The target is a protein tyrosine phosphatase from Halobacteria.

Target sequence: MNVAFVCVQNAGRSQMAAAFAERERVNRTLEGEITVVTGGTQPAERVHEEVIDVMAEREIDLSERTPREITPEELRDCDYVVTMGCSAEGVCPATWSGENRDWGLEDPHGTGRETVREIRDEIETRVRDLFDELESGR

Starting minibinder: SKEIARLRREARREVGHAEAMAMVYTMRELGNGKEEAKKIKSKKERKAFLKKVIKELKAIRKEIEKEIAAFAKEEFGKVDAIARAQ

This is the structural model for those sequences.
Amino acid sequence: MNVAFVCVQNAGRSQMAAAFAERERVNRTLEGEITVVTGGTQPAERVHEEVIDVMAEREIDLSERTPREITPEELRDCDYVVTMGCSAEGVCPATWSGENRDWGLEDPHGTGRETVREIRDEIETRVRDLFDELESGR
Amino acid sequence: SKEIARLRREARREVGHAEAMAMVYTMRELGNGKEEAKKIKSKKERKAFLKKVIKELKAIRKEIEKEIAAFAKEEFGKVDAIARAQ
């Protein structure tokens, strides 16, 4: 089962989500069953410094992560696609042959450290809830 | 038959690729619009610009969804026609 976390830059929201998902994947002994994919539609050069800092507070090191472009081919092959920050505007495609979810989350870039922590904590909760759902649907 | 099942999987893969391209396109264009909005100094004008970008992307998304639905109908229709001929 392939689960994708996608945002525009792959330098904040989707990096945090992918990291929490990898932790949930390991903690639930799902390494042989779930693959986590992440990327951006217009990737930045680096993960945002404030994102690295707040994730370090959770003992997760994103400093060596490099934003990457996600391709339509990769998305096509994913069973779950989580997009971030487009469903609230209603511009994300409504149909998908796999599962699609948008987590209407604010872009953390330039919002101040406390706002970035709030976004991180919301992502952590949603990732945990997603993995609870994936385990019960098995 | 094995051949019909294979053709149906191929049709599903083609439709899935079109859906993925639409998702990437709409997300990229939203990101581009947000970056352009940041260049507008007036808060009022910036908000109006972004509202217009979102309205246009909603209209484009609806047209893309119609095109994908028509493409899916055509692709699965070809498979169904072959199945009926057997």

All structures and mutational effects described here were computed, and none was measured in an experiment.

Step 1 made M27E in the binder's first helix, where methionine lay against target V6, C7 and T41. The mutation was predicted to impair binding, and the starting design remained the parent. The variant had no reliable bound structure, but the likely cost was stripping water from a carboxylate to set it against a largely nonpolar surface.

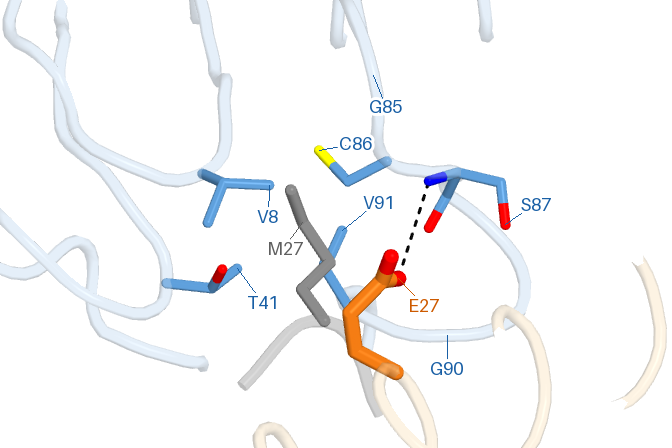
M27E near target V8, T41 and C86, with the old side chain in gray, the new one in orange and target residues in blue. Here and below, any dashes link polar atoms that lie close in one sampled model; a bond that most other predictions lack is treated as absent in the text.

Step 2, A20E, replaced a small first-helix residue nestled among target P72, L75, R76 and W96. Predicted affinity fell, and the binder could not be placed with confidence. Although R76 offered an opposite charge, glutamate was probably too large and polar for the surrounding proline, leucine and tryptophan.

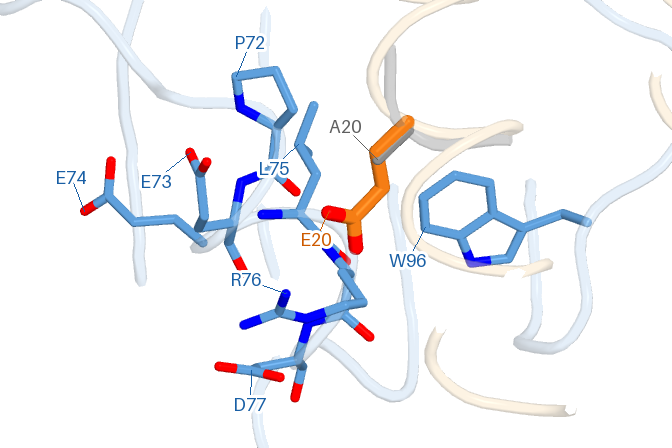
A20E overlaid on the parent's pose, among target P72, L75, R76 and W96.

Step 3, A20R+E65R, changed the same alanine along with a second-helix glutamate that hydrogen-bonded to the backbone of target A94. The pair scored below the parent and gave no dependable pose. A shortage of room at position 20 would fit both arginine and glutamate, though E65R may have contributed here.

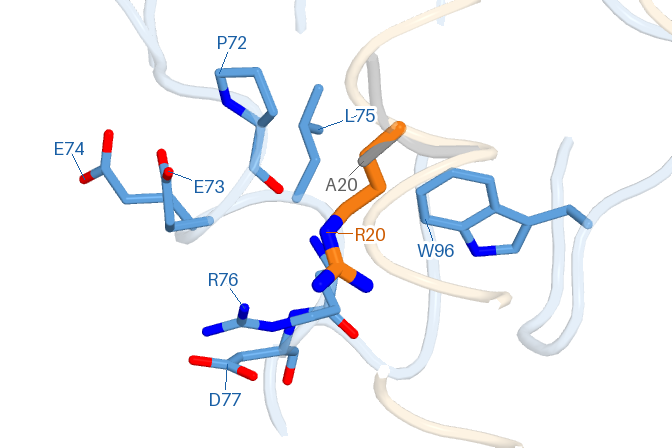
A20R on the parent's pose, beside target L75, R76 and W96.

In step 4, M23R+K58Y, the original methionine touched target L75, V81, P93 and W96, while the second-helix lysine rested on target G90 and V91. The result was a predicted loss, with the new contacts unresolved. A charge in methionine's hydrophobic surroundings was a plausible cause, but its effect could not be separated from the tyrosine's.

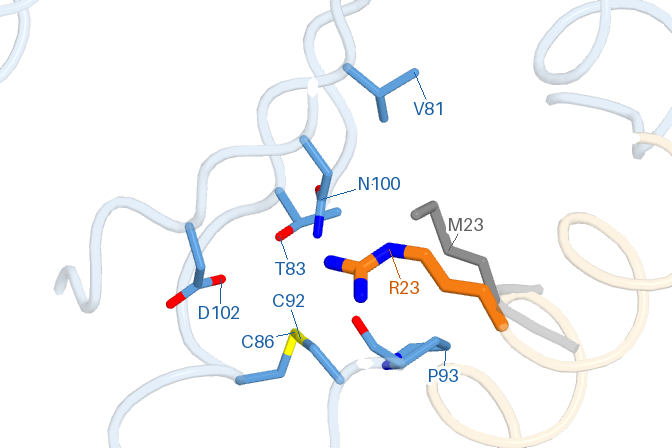
M23R superimposed on the parent's pose, with target V81, P93 and D102.

Step 5 tested L57R at a second-helix leucine that leaned on target V91. It was expected to hurt binding. No convincing complex emerged, perhaps because valine offers a good surface to another aliphatic side chain but nothing to satisfy a guanidinium group.

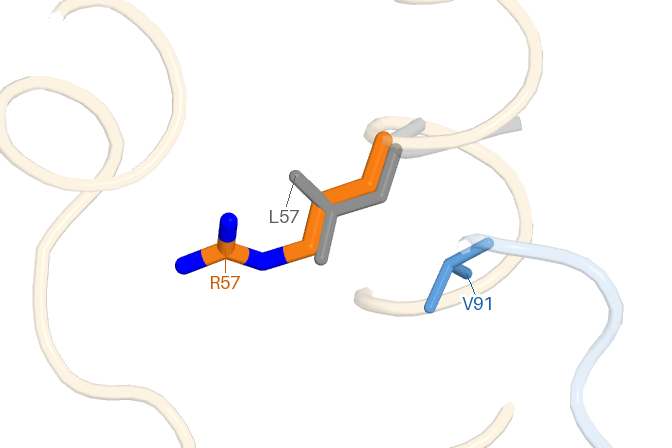
L57R on the parent's pose, next to target V91.

Step 6, R13W+R28D, altered two first-helix arginines. R13 formed a salt bridge with target D77 while lying against the like-charged target R76, and R28 paired with target E69. The variant scored below the parent, and its placement was uncertain. Losing either ion pair could have mattered, as could putting aspartate near E69.

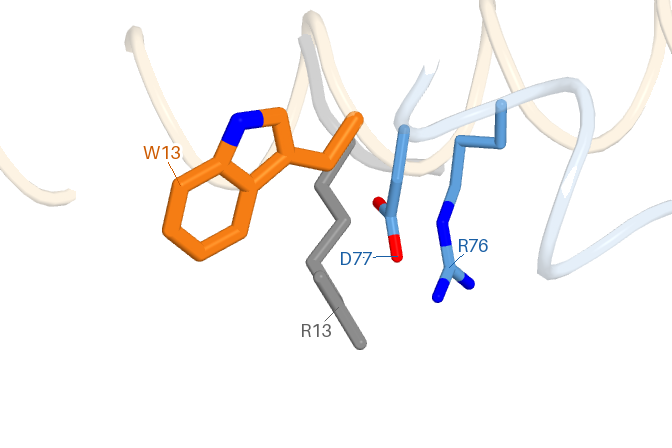
R13W overlaid on the parent's pose, by target R76 and D77.

Step 7 combined V24I+M27Q, changing a valine that touched target P72 and the methionine beside target V6 and C7. Predicted affinity dropped, and no pose was trustworthy. Glutamine is neutral and close to methionine in length, so polarity alone may have been unwelcome at position 27, although the bulkier isoleucine could also have been responsible.

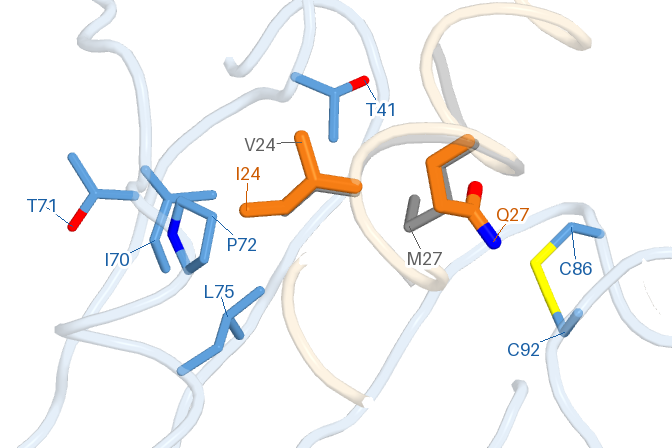
V24I+M27Q on the parent's pose, with target T41, P72 and C86.

Step 8, K34Y+E65I, replaced a first-helix lysine paired with target E89 and the glutamate that reached the backbone of target A94. Together they were predicted to impair binding. The bound arrangement was unclear, but neither new side chain could reproduce its predecessor's polar interaction, which may explain the loss.

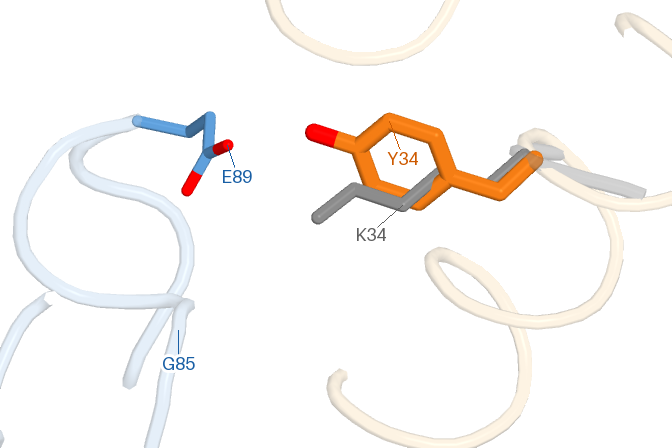
K34Y superimposed on the parent's pose, near target G85 and E89.

Step 9 made G31Y in the first helix, where glycine only grazed the target loop residues V8 and Q42. Predicted affinity rose sharply, and this variant became the parent. Tyrosine packed against both residues, probably filling space that glycine had left empty, and replacing a flexible glycine may also have steadied the helix.

Contacts shifted elsewhere too. Binder R13 moved away from target R76, traded its salt bridge with D77 for one with D79, and hydrogen-bonded to the D77 backbone. The backbone of binder G16 gained a hydrogen bond to target N100, while binder A20 lost touch with target P72.

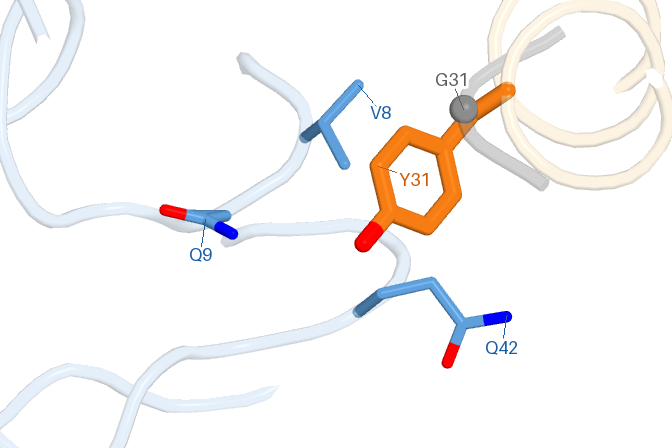
G31Y with target V8, Q9 and Q42.

Step 10 repeated M27E in the new parent, whose methionine contacted target V6, C7, T83, G85 and C86. The predicted loss was large, and no credible pose remained. The added tyrosine evidently could not offset what was probably the burial of a charge.

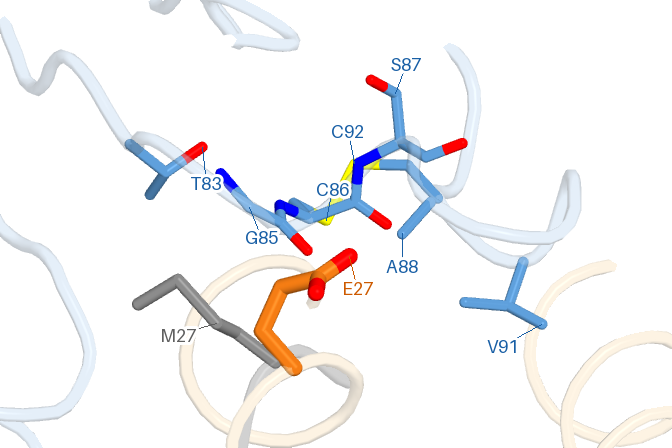
M27E on the parent's pose, beside target T83, G85 and C86.

Step 11, M27D+I68F, changed that methionine and a second-helix isoleucine that just brushed target W96. The variant scored far below the parent and could not be positioned reliably. Aspartate carries glutamate's charge with even less reach, making it the likelier cause, though I68F was never tested alone.

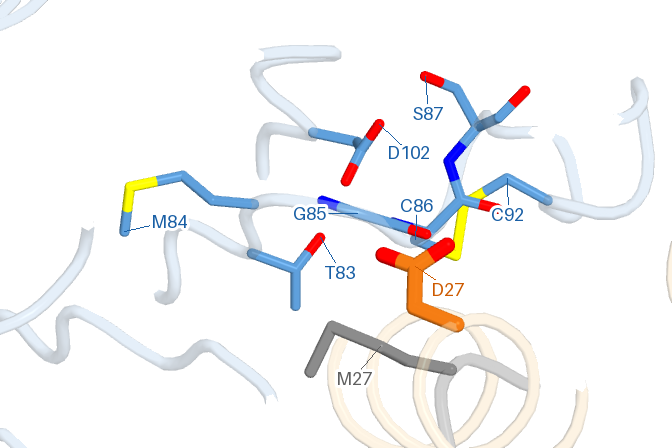
M27D overlaid on the parent's pose, with target T83, M84 and C86.

Step 12 brought a positive charge to the methionine's site near target V6 and C86 with M27R. Predicted affinity fell steeply, leaving no well-defined complex. Since charges of either sign were disfavored on their own, the site appeared to need nonpolar packing.

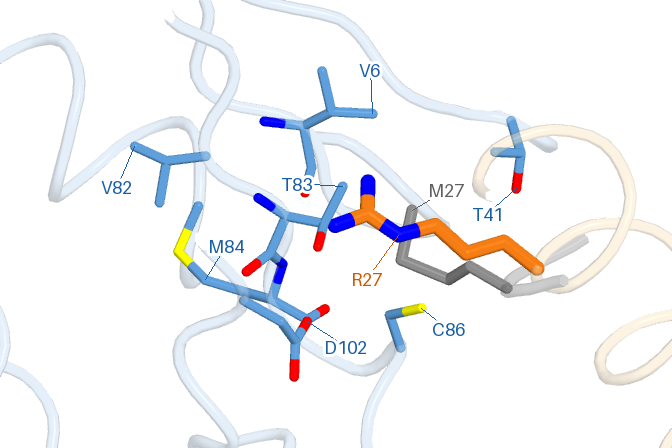
M27R on the parent's pose, among target V6, T83, C86 and D102.

Step 13, M27F+N32D, replaced the same methionine and an asparagine that hydrogen-bonded to target Q42. The pair was expected to hurt binding severely, and its contacts could not be established. A rigid ring may not have fitted where flexible methionine did, but exchanging the amide at position 32 for a carboxylate was another possible cause.

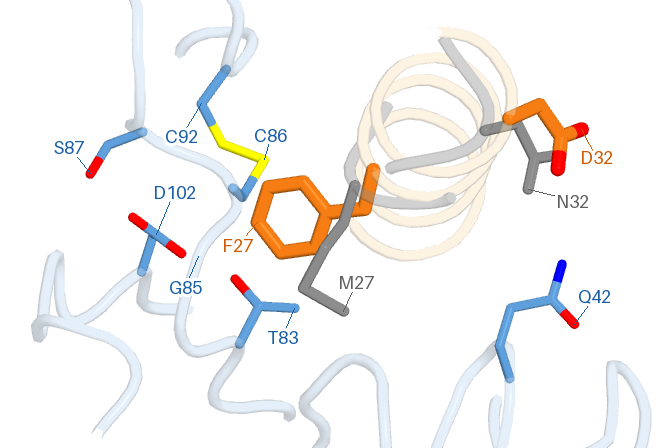
M27F+N32D superimposed on the parent's pose, with target Q42, T83 and C86.

Step 14 made G16R+T26L in the first helix. The glycine's backbone hydrogen-bonded to target N100, and the threonine lay against target C86, V91 and P93. The outcome was a predicted gain, and both mutations joined G31Y in the parent.

R16 kept the backbone bond and laid its side chain along target D79 and E99, while L26 contacted target V91 and C92. Binder H17 gained contacts with target L75 and the P72 backbone, and binder A22 met target W96. In exchange, binder R13 lost its bonds to target D77 and D79, and binder E19 left target T95. Arginine plausibly suited its acidic neighbors and leucine the nonpolar loop, but neither could be credited separately.

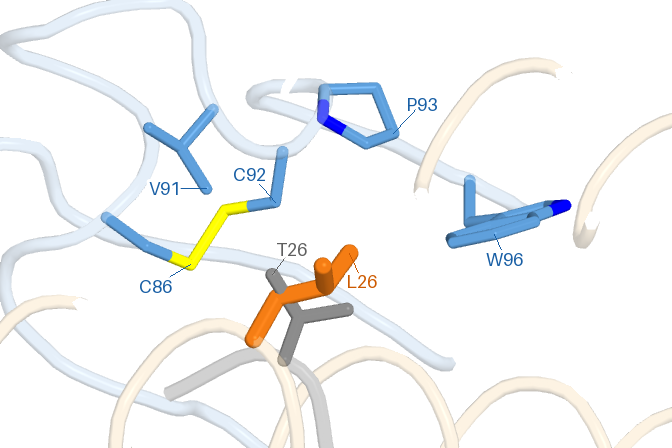
T26L with target C86, V91, C92 and P93.

In step 15, M27E+I64F, the parent's methionine was surrounded by target V6, C7, V8, T83, M84 and C86, and its second-helix isoleucine rested on target W96. The combination was predicted to impair binding greatly and yielded no reliable structure. The earlier M27E results suggested that glutamate was enough to explain this, so little could be learned about I64F.

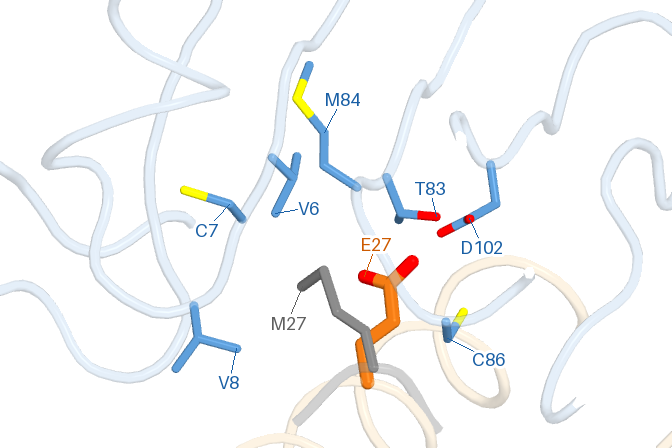
M27E on the parent's pose, near target V6, C7, V8 and M84.

Step 16, E10A+R13K, changed a glutamate with no persistent target contact and an arginine that again sat near target R76. Predicted affinity was essentially unchanged, and the parent was kept. A10 made no lasting contact either, while K13 touched R76 and formed a salt bridge with target D77. That new pair brought no evident benefit, perhaps because water competes well for charges at the edge of an interface.

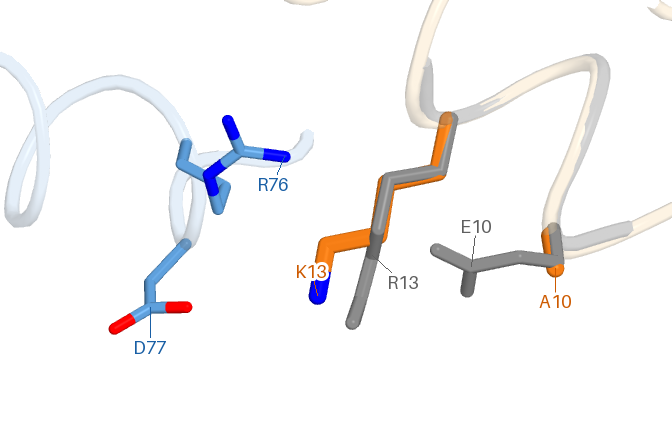
E10A+R13K with target R76 and D77.

Step 17 made H17F, at a first-helix histidine that hydrogen-bonded to the backbone of target P72 and lay against target L75 and R76. It scored below the parent and was not carried forward. Phenylalanine touched target P72, E73 and R76 but could not form the hydrogen bond. Binder R13 and R16 gained packing with R76, and binder A20 with P72, yet binder E14 lost its salt bridge to R76, and binder R16 and E19 lost their hydrogen bonds to target N100. The extra packing apparently did not repay the loss of these polar interactions.

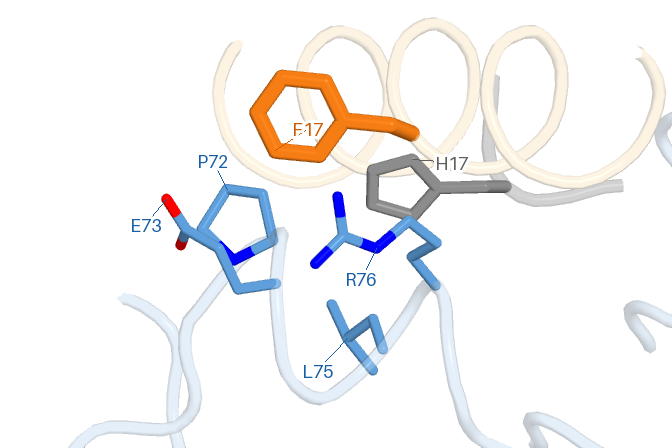
H17F with target P72, E73, L75 and R76.

The best design overall carried G16R+T26L+G31Y. It scored far above the starting design, and its interface was predicted with confidence.

Final sequence: SKEIARLRREARREVRHAEAMAMVYLMRELYNGKEEAKKIKSKKERKAFLKKVIKELKAIRKEIEKEIAAFAKEEFGKVDAIARAQ

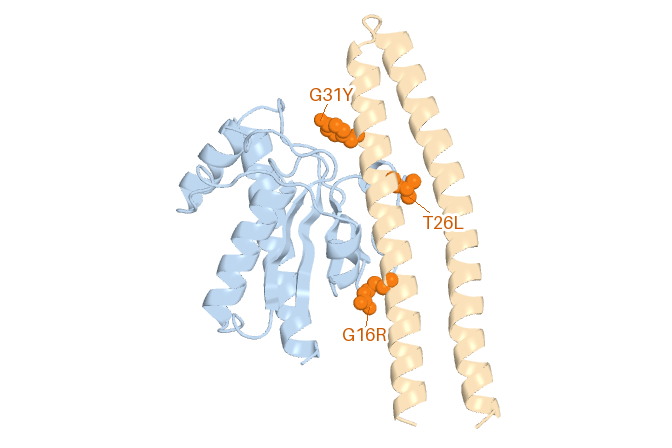
The whole final complex, with the target in pale blue, the binder in pale orange and the side chains of G16R+T26L+G31Y as orange spheres.

For this target, the predictions favor a binder whose first helix presents a nonpolar center. Methionine is preferred at position 27, reaching among target V6, C7, V8, T83, M84 and C86. Tyrosine at position 31 gave the clearest predicted gain, and in the final model it packed against target V8 and Q9 and hydrogen-bonded to Q9. Leucine at 26, beside target V91, and arginine at 16, beside acidic target D79 and E99, are favored as a pair. The model also places hydrophobic binder residues L30, I54 and L57 on target V91, and M23, I64 and I68 on target W96, though of these only L57 was tested alone.

Around that center, the predictions favor a hydrogen-bonding histidine at position 17 and a small residue at 20. More tentatively, they support keeping binder N32 against target Q42 and binder K34 against target E89, whereas positions 10 and 13 tolerated alanine and lysine together. The changes to avoid are a charge of either sign at 27, a long charged side chain at 20 or 57, and phenylalanine at 17.